# A nanobody on the greasy, lysine-bearing face of ribosomal protein S9

The binder covers a patch of the target where a helical stretch, rich in I47, M50, L53 and I54, meets a loop carrying K57 and N62. At one edge lies a strand, S28 to I30, with N38 close by. The surface is thus mostly oily, with a positive charge at one side and polar groups and exposed backbone at the other.

The target is 30S ribosomal protein S9 from an unclassified Heimdallarchaeota archaeon, a protein of the small ribosomal subunit.

Target sequence: MADKVFLTSGKRRTAVARARFIKSKQNSIIRINGVPINNIQPKFARIKMMEPLILLKDHYNNDLNVKIKVNGGGVVSQAEAVRIALARGLLKYLGLNEIRQIFDDYDRTMISGDVRRTESKKFGGRGARARYQKSYR

The binder is a nanobody of 119 residues, numbered here sequentially along the chain.

Starting binder sequence: QVQLAETGGGLVQPGGARTLSCAASESISNFELMGWYRQAPGKPRELVAEIYSYGATRYGDSLKGRFTISRDNAANTVNLQMNNLAPEDTALYYCNAFVIRDGSPNTYWGQGTQVTVSS

The two are predicted to dock like this:
């Protein structure tokens, strides 16, 4: 009965999303910056944001009121930041290892966010690229 | 309150083909996902095929290549073409829709149509 309010965040480049989750029996609406998630524009951003809901359609019973605020970055980065915050919240709420597996199988960055380093350029730098081409030609 | 109505079930010979159709009580152009599931007696319900609003499709692991899902926005239907049917395909086939409306996700199911493949 007394389910607590909980928060998650998501970040992609300079975009930061903060999500607030409240259990609700009647008004389980998901809003991004005040806009219902299915009304988000453009279409590609809307689809990206909705991915956690689609993936968990058989697990999530639509009993959370979710308010997400996102700032910074461009449209793509904001959509990815929102997706991360929403996915983390659903995982935290449902608590099943199965849920993490579903997300990881679809896209490992869904939970981990912008984790594979802003420094990934260093791994794919000139030296590494040269060795890679030489080794695999 | 979306209503889904399946048609096209019935008795089919092994190796035969059949098309199932799912009609929705309202326009499907804004539905996020529609699809087909099936349930054989004593088994859990399983995904057969689904089609996203943007046209992408996904199939159950063992069904790819024999079954094809399509949507017809003008006819307001989602169709499942089933080819080379085997007794293992005998099941109650359900239409399903996933719709986000006013920020709220909803899942709708049809009543199902029986497909029986007899030798």
């Amino acid at each position: 009965m007394a389910d607590k309010v909980f928060l998650t965040s998501g970040k992609r480049r300079t975009a930061v999303a903060r999500a607030r989750f409240i259990k609700s029996k009647q008004n389980s609406i998901i809003r991004i910056n005040g806009v219902p998630i299915n009304n988000i524009q453009p279409k590609f951003a809307r689809i990206k944001m909705m991915e956690p809901l689609i993936l968990l359609k058989d697990h999530y019973n639509n009993d959370l009121n979710v308010k997400i605020k996102v700032n910074g970055g461009g449209v793509v980065s904001q959509a990815e930041a929102v997706r991360i915050a929403l996915a983390r919240g659903l995982l935290k709420y449902l608590g099943l290892n199965e849920i993490r597996q579903i997300f990881d199988d679809y896209d490992r960055t869904m939970i981990s966010g912008d984790v594979r380093r802003t420094e990934s350029k260093k791994f794919g730098g000139r030296g590494a690229r040269a060795r890679y081409q030489k080794s695999y030609r | 309150q979306v209503q889904l109505a399946e048609t096209g079930g019935g008795l089919v010979q092994p190796g035969g083909a059949r098309t199932l159709s799912c009609a929705a009580s309202e326009s499907i152009s804004n539905f996020e996902l529609m699809g087909w599931y099936r349930q054989a007696p004593g088994k859990p319900r399983e995904l057969v095929a689904e089609i996203y609003s943007y046209g992408a499709t996904r199939y159950g692991d063992s069904l790819k290549g024999r079954f094809t899902i399509s949507r017809d926005n003008a006819a307001n239907t989602v169709n499942l073409q089933m080819n080379n049917l085997a007794p293992e395909d005998t099941a109650l086939y359900y239409c399903n829709a996933f719709v986000i409306r006013d920020g709220s996700p909803n899942t709708y199911w049809g009543q199902g149509t029986q497909v029986t493949v007899s030798s």

Every structure and every outcome below was computed: shifts in binding were judged by a structure-predicting model, never at the bench.

In the starting model, CDR3 did much of the work. F98 and I100 sat among the target's L53, I54 and M50, while G103 paired backbone to backbone with I30. The side chain of S104 hydrogen-bonded to N62 and to the backbone of S28. From CDR1, E32 lay against M50 and L33 against K57; from CDR2, Y52 covered I54 and Y54 covered I47. Framework Y37 hydrogen-bonded to K57.

## E50->D with A56->F

The first mutant carried two CDR2 mutations, E50->D and A56->F. It ranked better than the start and became the working design. Residue 50 merely grazed the target's K57 before and after. A56 had touched nothing reliably, whereas F56 lay against Y106, perhaps because two aromatic rings suit each other. The binder also shifted, bringing E32 and L33 onto I54 and costing P105 its contact with L53, so the gain cannot be assigned to either mutation.

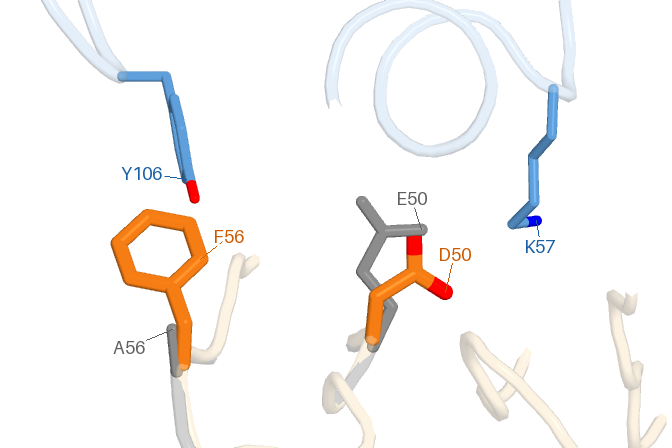
Close-up of E50->D and A56->F near the target's K57 and Y106, with old side chains gray, new ones orange and target residues blue, and the old binder laid onto the new pose. Dashes in these pictures mark polar contacts in a single prediction; a bond that most other predictions lack is treated as absent in the text.

## L33->V

Next, L33 in CDR1 was shortened to valine. This mutant was predicted to stabilize the complex and became the working design. Both side chains touched the same target residues, I54 and K57. The smaller valine may simply fit this spot better, though the contacts themselves do not show why.

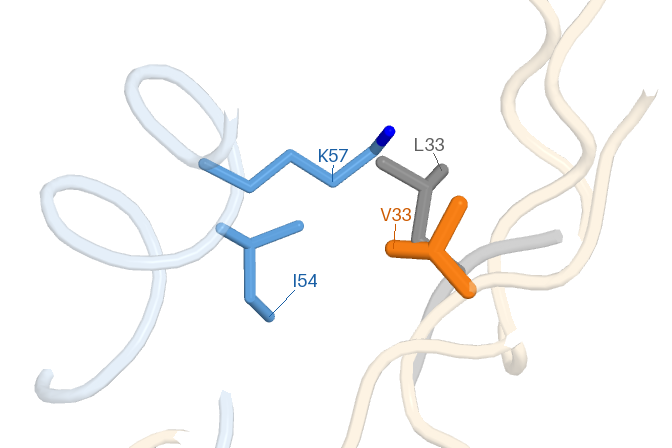
Close-up of L33->V beside the target's I54 and K57.

## N30->D

N30, also in CDR1, was changed to aspartate. The mutant ranked level with the working design, which was kept. Neither side chain made a steady contact with the target, so the added negative charge probably had little nearby to act on.

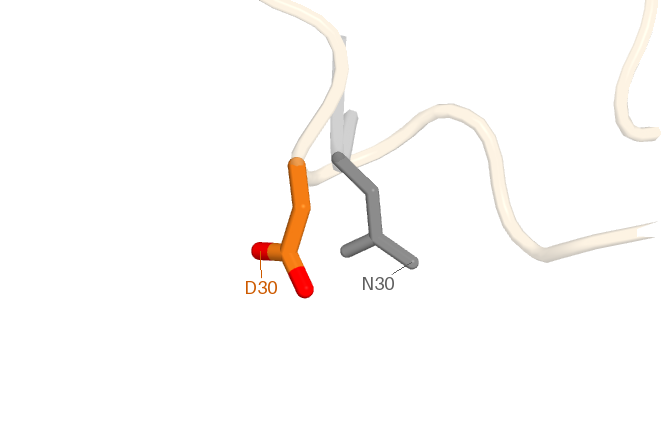
Close-up of N30->D, with no target residue close enough to be drawn.

## S104->T

In CDR3, S104 became threonine, a mutation that adds one methyl group. The ranking was essentially unchanged, and the working design stayed. Serine's side chain hydrogen-bonded to the backbone of the target's S28, and threonine's did the same. Both carry a hydroxyl, which likely explains the tie.

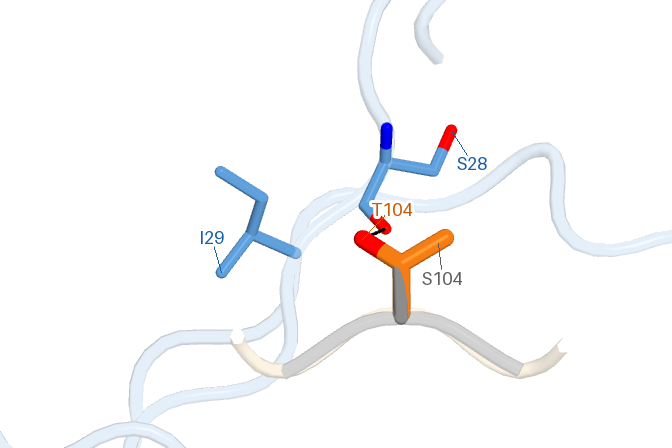
Close-up of S104->T beside the target's S28 and I29.

## F56->I

The phenylalanine at position 56 was replaced by isoleucine. It made no clear difference to the ranking, and F56 was retained. The contacts did change: F56 had rested on the target's Y106, while I56 only brushed Q133. Losing the ring-to-ring contact was evidently tolerated, which suggests that this position does not strictly need an aromatic side chain.

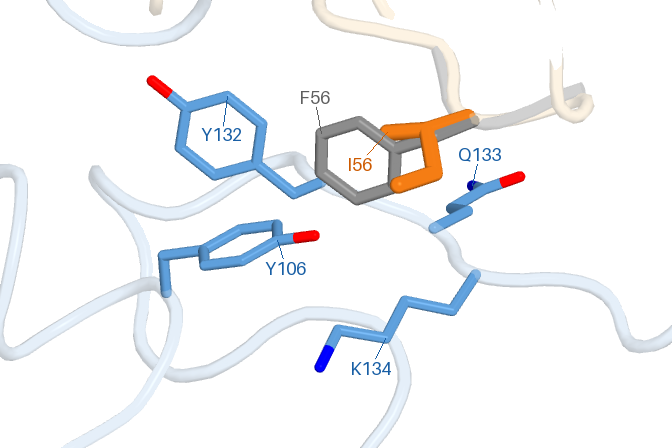
Close-up of F56->I near the target's Y106, Y132, Q133 and K134, with the old binder laid onto the new pose.

## R101->Q

R101 in CDR3 was exchanged for glutamine, removing a positive charge. The mutant ranked on a par with the working design, which did not change. Both side chains came only lightly against the target's N38, a neutral residue, so the charge probably mattered little here.

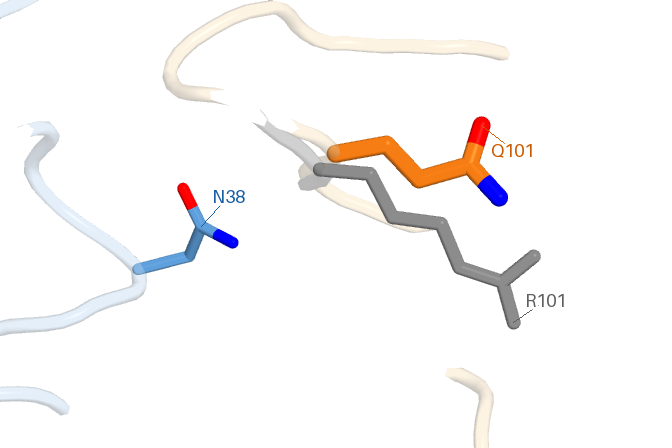
Close-up of R101->Q beside the target's N38.

## D102->E

The neighboring D102 was lengthened to glutamate. Again the ranking held steady, and the working design stood. Residue 102 reaches the target's N38 through its own backbone, and that hydrogen bond was present in both models. A change of side chain that leaves the backbone contact intact would be expected to cost little.

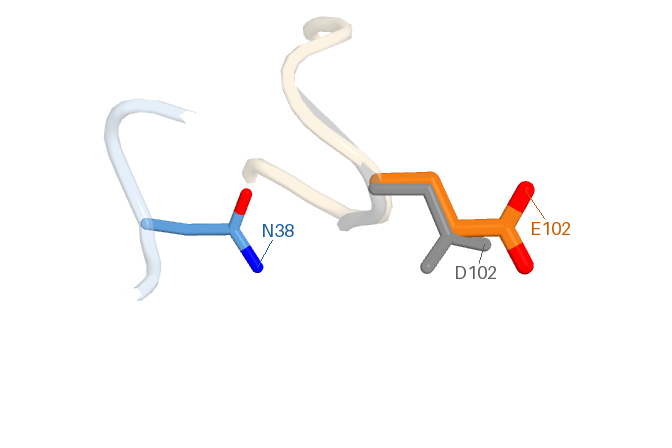
Close-up of D102->E beside the target's N38.

## D50->N

Back in CDR2, D50 was changed to asparagine, similar in size but uncharged. The two versions ranked about equally, and D50 remained. In the working design D50 formed a salt bridge with the target's K57 while sitting uncomfortably near the like-charged D58 of the target. N50 kept only a light touch on K57. Losing the attraction and the repulsion together may have roughly balanced out.

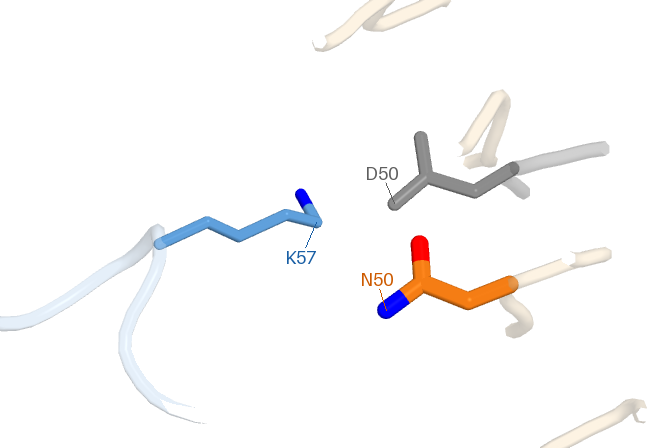
Close-up of D50->N beside the target's K57.

## F98->Y

F98, at the oily center of the CDR3 contact, gained a hydroxyl as tyrosine. The mutant neither rose nor fell appreciably, so F98 was kept. Both rings lay against the target's L53, I54 and K57, and the tyrosine side chain added a hydrogen bond to the backbone of L53. That extra bond brought no visible predicted benefit, and the contacts do not say why.

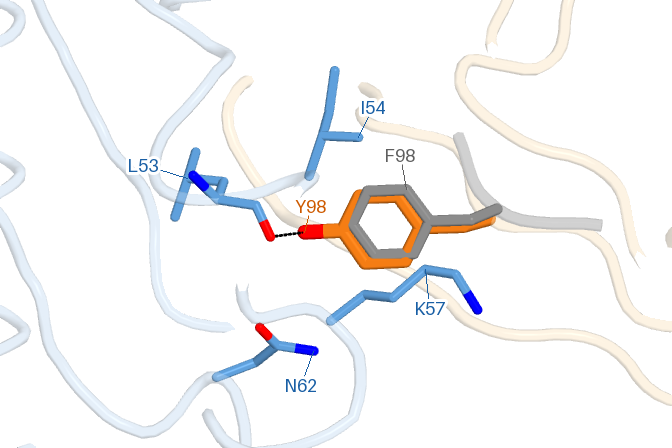
Close-up of F98->Y among the target's L53, I54, K57 and N62.

## G103->F with S104->Y

Two adjacent CDR3 residues were made large and aromatic together, G103->F and S104->Y. This mutant ranked far worse, and the working design was retained. G103 had paired by backbone with the target's I30 and N38, and S104 had bonded through its side chain to the backbone of S28. With both mutations in place, the model could no longer settle on a reliable arrangement at either position. Two bulky rings may be too large for this close contact, but the pair does not reveal which one did the damage.

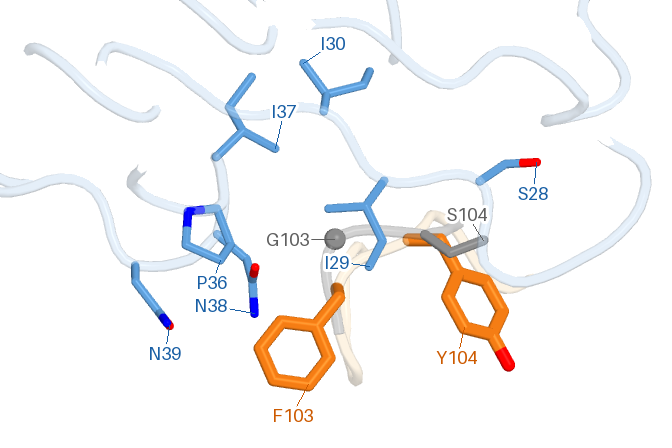
Close-up of G103->F and S104->Y near the target's S28, I29, I30, P36, I37, N38 and N39.

## P105->I

P105, at the end of the CDR3 contact, was changed to isoleucine. It came out about even, and P105 stayed. I105 kept its place against the target's N62, added contact with Y60 and gained a backbone hydrogen bond to N62. Meanwhile F98 lost its contact with L53, and S104 its bond to the backbone of S28. Those gains and losses may have offset one another.

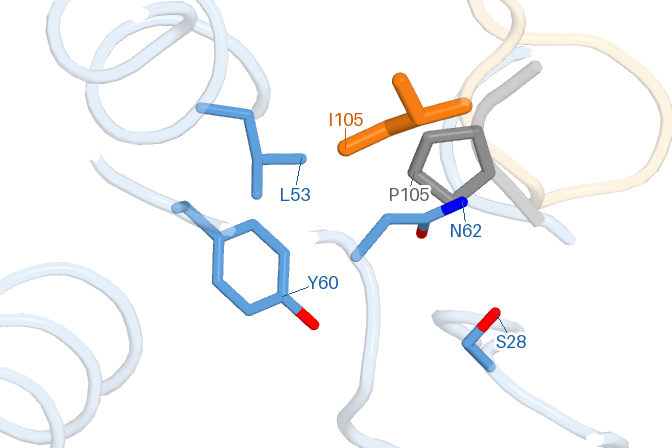
Close-up of P105->I near the target's S28, L53, Y60 and N62.

## R58->Y

In CDR2, R58 was replaced by tyrosine. The mutant was predicted to destabilize the complex, and R58 was kept. This is surprising from the local contacts: R58 had sat near the target's K57, a clash of like charges, and Y58 made a new backbone hydrogen bond to Q133. The binder shifted as a whole, however, and the listed contacts do not account for the loss.

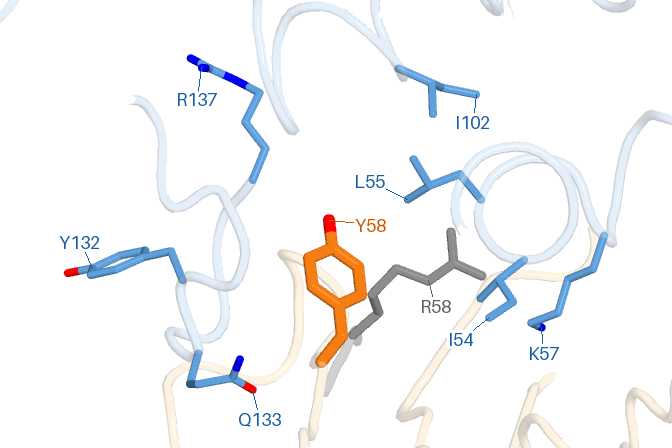
Close-up of R58->Y near the target's I54, L55, K57, I102, Y132, Q133 and R137.

## D50->G

Position 50 was then stripped to glycine. This mutant ranked lower, leaving the working design as it was. D50's salt bridge with the target's K57 disappeared, nothing steady replaced it, and the pose moved. Since asparagine had held level here, the loss may come from lacking a polar side chain altogether rather than from lacking the charge.

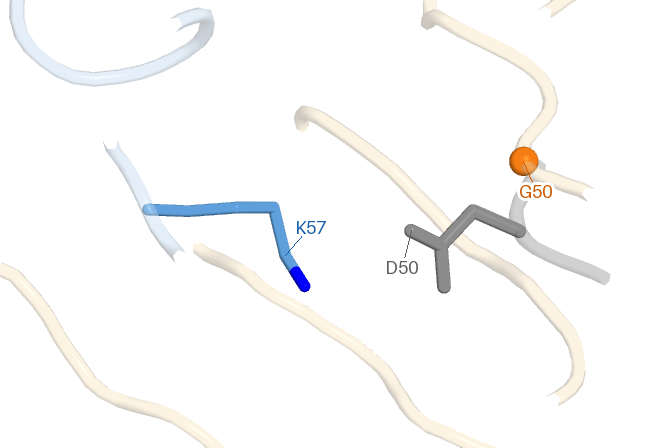
Close-up of D50->G beside the target's K57.

## Y52->M

Y52, in CDR2, was changed to methionine. The mutant ranked higher and became the working design. Tyrosine had touched the target's I54 and L55; methionine touched only I54, while D50 now lay more fully against K57. A flexible, wholly nonpolar side chain may suit oily I54, although a shorter list of contacts is not an obvious reason for improvement.

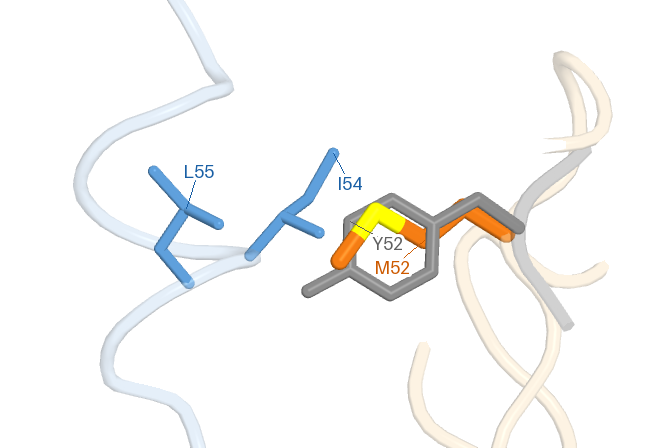
Close-up of Y52->M beside the target's I54 and L55.

## D50->T with S104->Q

Two mutations came together, D50->T in CDR2 and S104->Q in CDR3. The pair ranked worse, and neither was carried forward. T50 only skimmed the target's K57, without D50's salt bridge. Q104 lay against I29 but lost serine's side-chain bonds to N62 and the backbone of S28. N96 gained a hydrogen bond to K57, evidently not enough to compensate. Either mutation, or both, could be responsible.

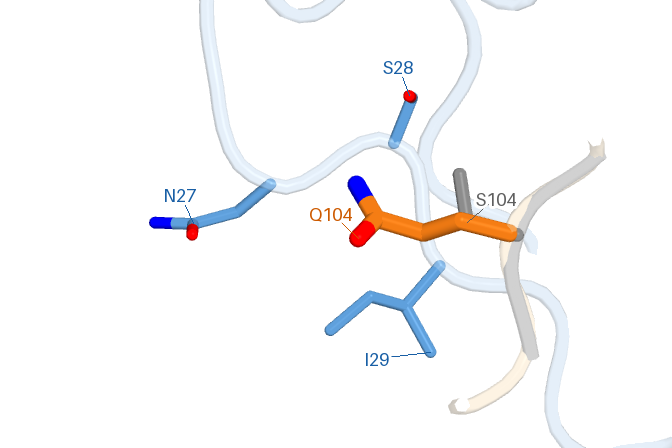
Close-up of S104->Q near the target's N27, S28 and I29, with the old binder laid onto the new pose.

## F56->G with R58->I

Another CDR2 pair followed, F56->G and R58->I. It was predicted to weaken binding, and the working design stood. F56 had rested on the target's Y106, and R58's side chain had bonded to the backbone of L55. G56 scarcely met S135, while I58 moved against Y132. Y54 also lost its contacts with Y106, and D50 its packing against K57. The loss of both a large nonpolar group and a polar one fits the result, but their shares cannot be separated.

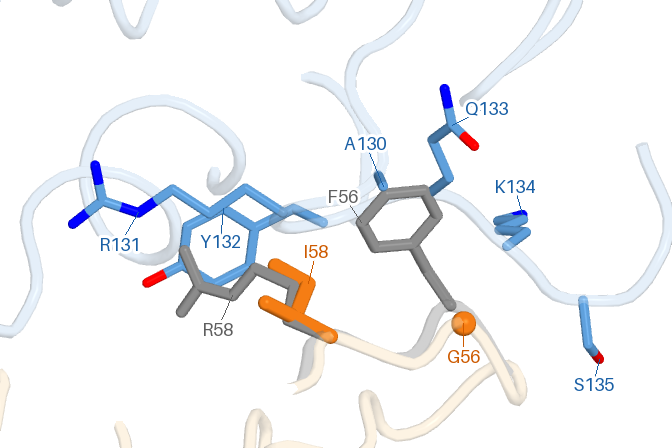
Close-up of F56->G and R58->I near the target's A130, R131, Y132, Q133, K134 and S135, with the old binder laid onto the new pose.

## F98->Y, now beside M52

The F98->Y mutation was repeated in the new background. Once more it ranked about the same, and F98 remained. As before, tyrosine kept the contacts with the target's L53, I54 and K57 and added a side-chain bond to the backbone of L53. The aromatic ring appears to be what matters, with the hydroxyl optional.

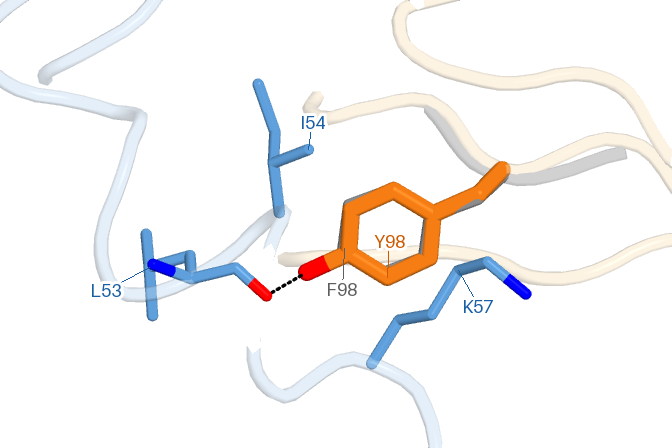
Close-up of F98->Y beside the target's L53, I54 and K57 in the background containing M52.

## P105->Q

Finally, P105 was changed to glutamine. The ranking barely moved, and P105 was kept. Q105 retained the backbone hydrogen bond to the target's N62 and the contact with its side chain, then added contact with Y60 and a side-chain bond to that residue's backbone. Why these extras did not count is unclear from the contacts.

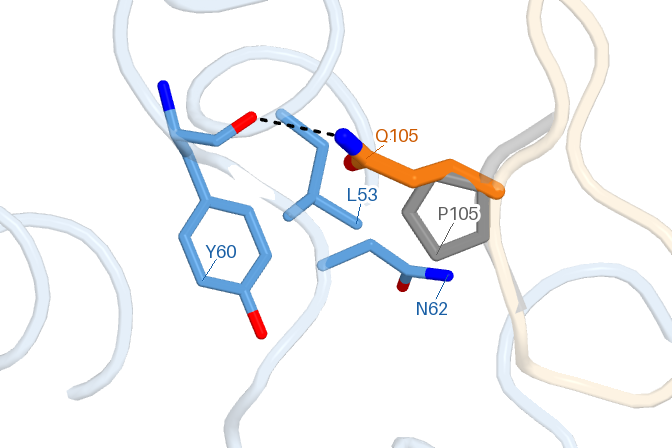
Close-up of P105->Q near the target's L53, Y60 and N62, with the old binder laid onto the new pose.

## The final design

The best design overall was the mutant that introduced M52. It differs from the start by V33, D50, M52 and F56, and ranked far better than the start, with a confidently modelled interface.

Final binder sequence: QVQLAETGGGLVQPGGARTLSCAASESISNFEVMGWYRQAPGKPRELVADIMSYGFTRYGDSLKGRFTISRDNAANTVNLQMNNLAPEDTALYYCNAFVIRDGSPNTYWGQGTQVTVSS

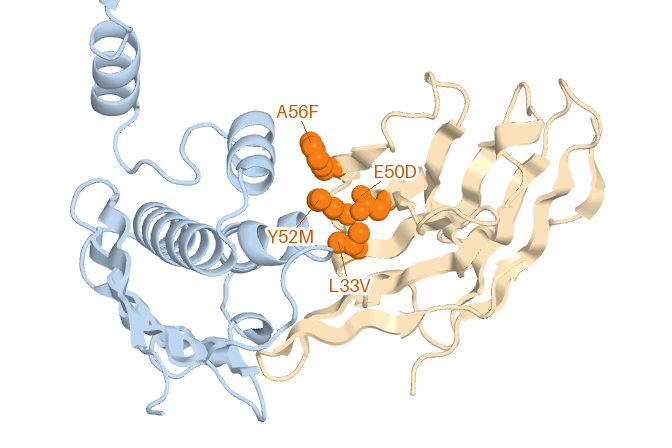
The whole final complex, with the target pale blue, the binder pale orange and the side chains that differ from the start shown as orange spheres.

## What this target wants from a binder

Around the target's I54, the predictions favor modest, nonpolar side chains: valine over leucine at 33, and methionine over tyrosine at 52. At 98 they favor an aromatic ring against L53, I54 and K57, with phenylalanine and tyrosine equivalent.

Facing K57, position 50 favors a polar side chain. Aspartate can form a salt bridge, but asparagine ranked alike; glycine is best avoided, and threonine remains in doubt because it was tried only alongside S104->Q. At 58, arginine is favored: tyrosine ranked worse, as did isoleucine when paired with F56->G. At 56, phenylalanine and isoleucine were equivalent, while glycine was tried only in that losing pair.

Along the strand edge, the predictions favor a small hydroxyl side chain at 104, serine or threonine, able to reach the backbone of S28. Glycine at 103 supports backbone pairing with I30, and large aromatics at 103 and 104 together should be avoided. Positions 30, 101, 102 and 105 tolerated the changes tried, so they offer freedom more than leverage. E32, Y37, Y54 and I100 also make contacts in the final model, but they were never varied, so their importance remains untested.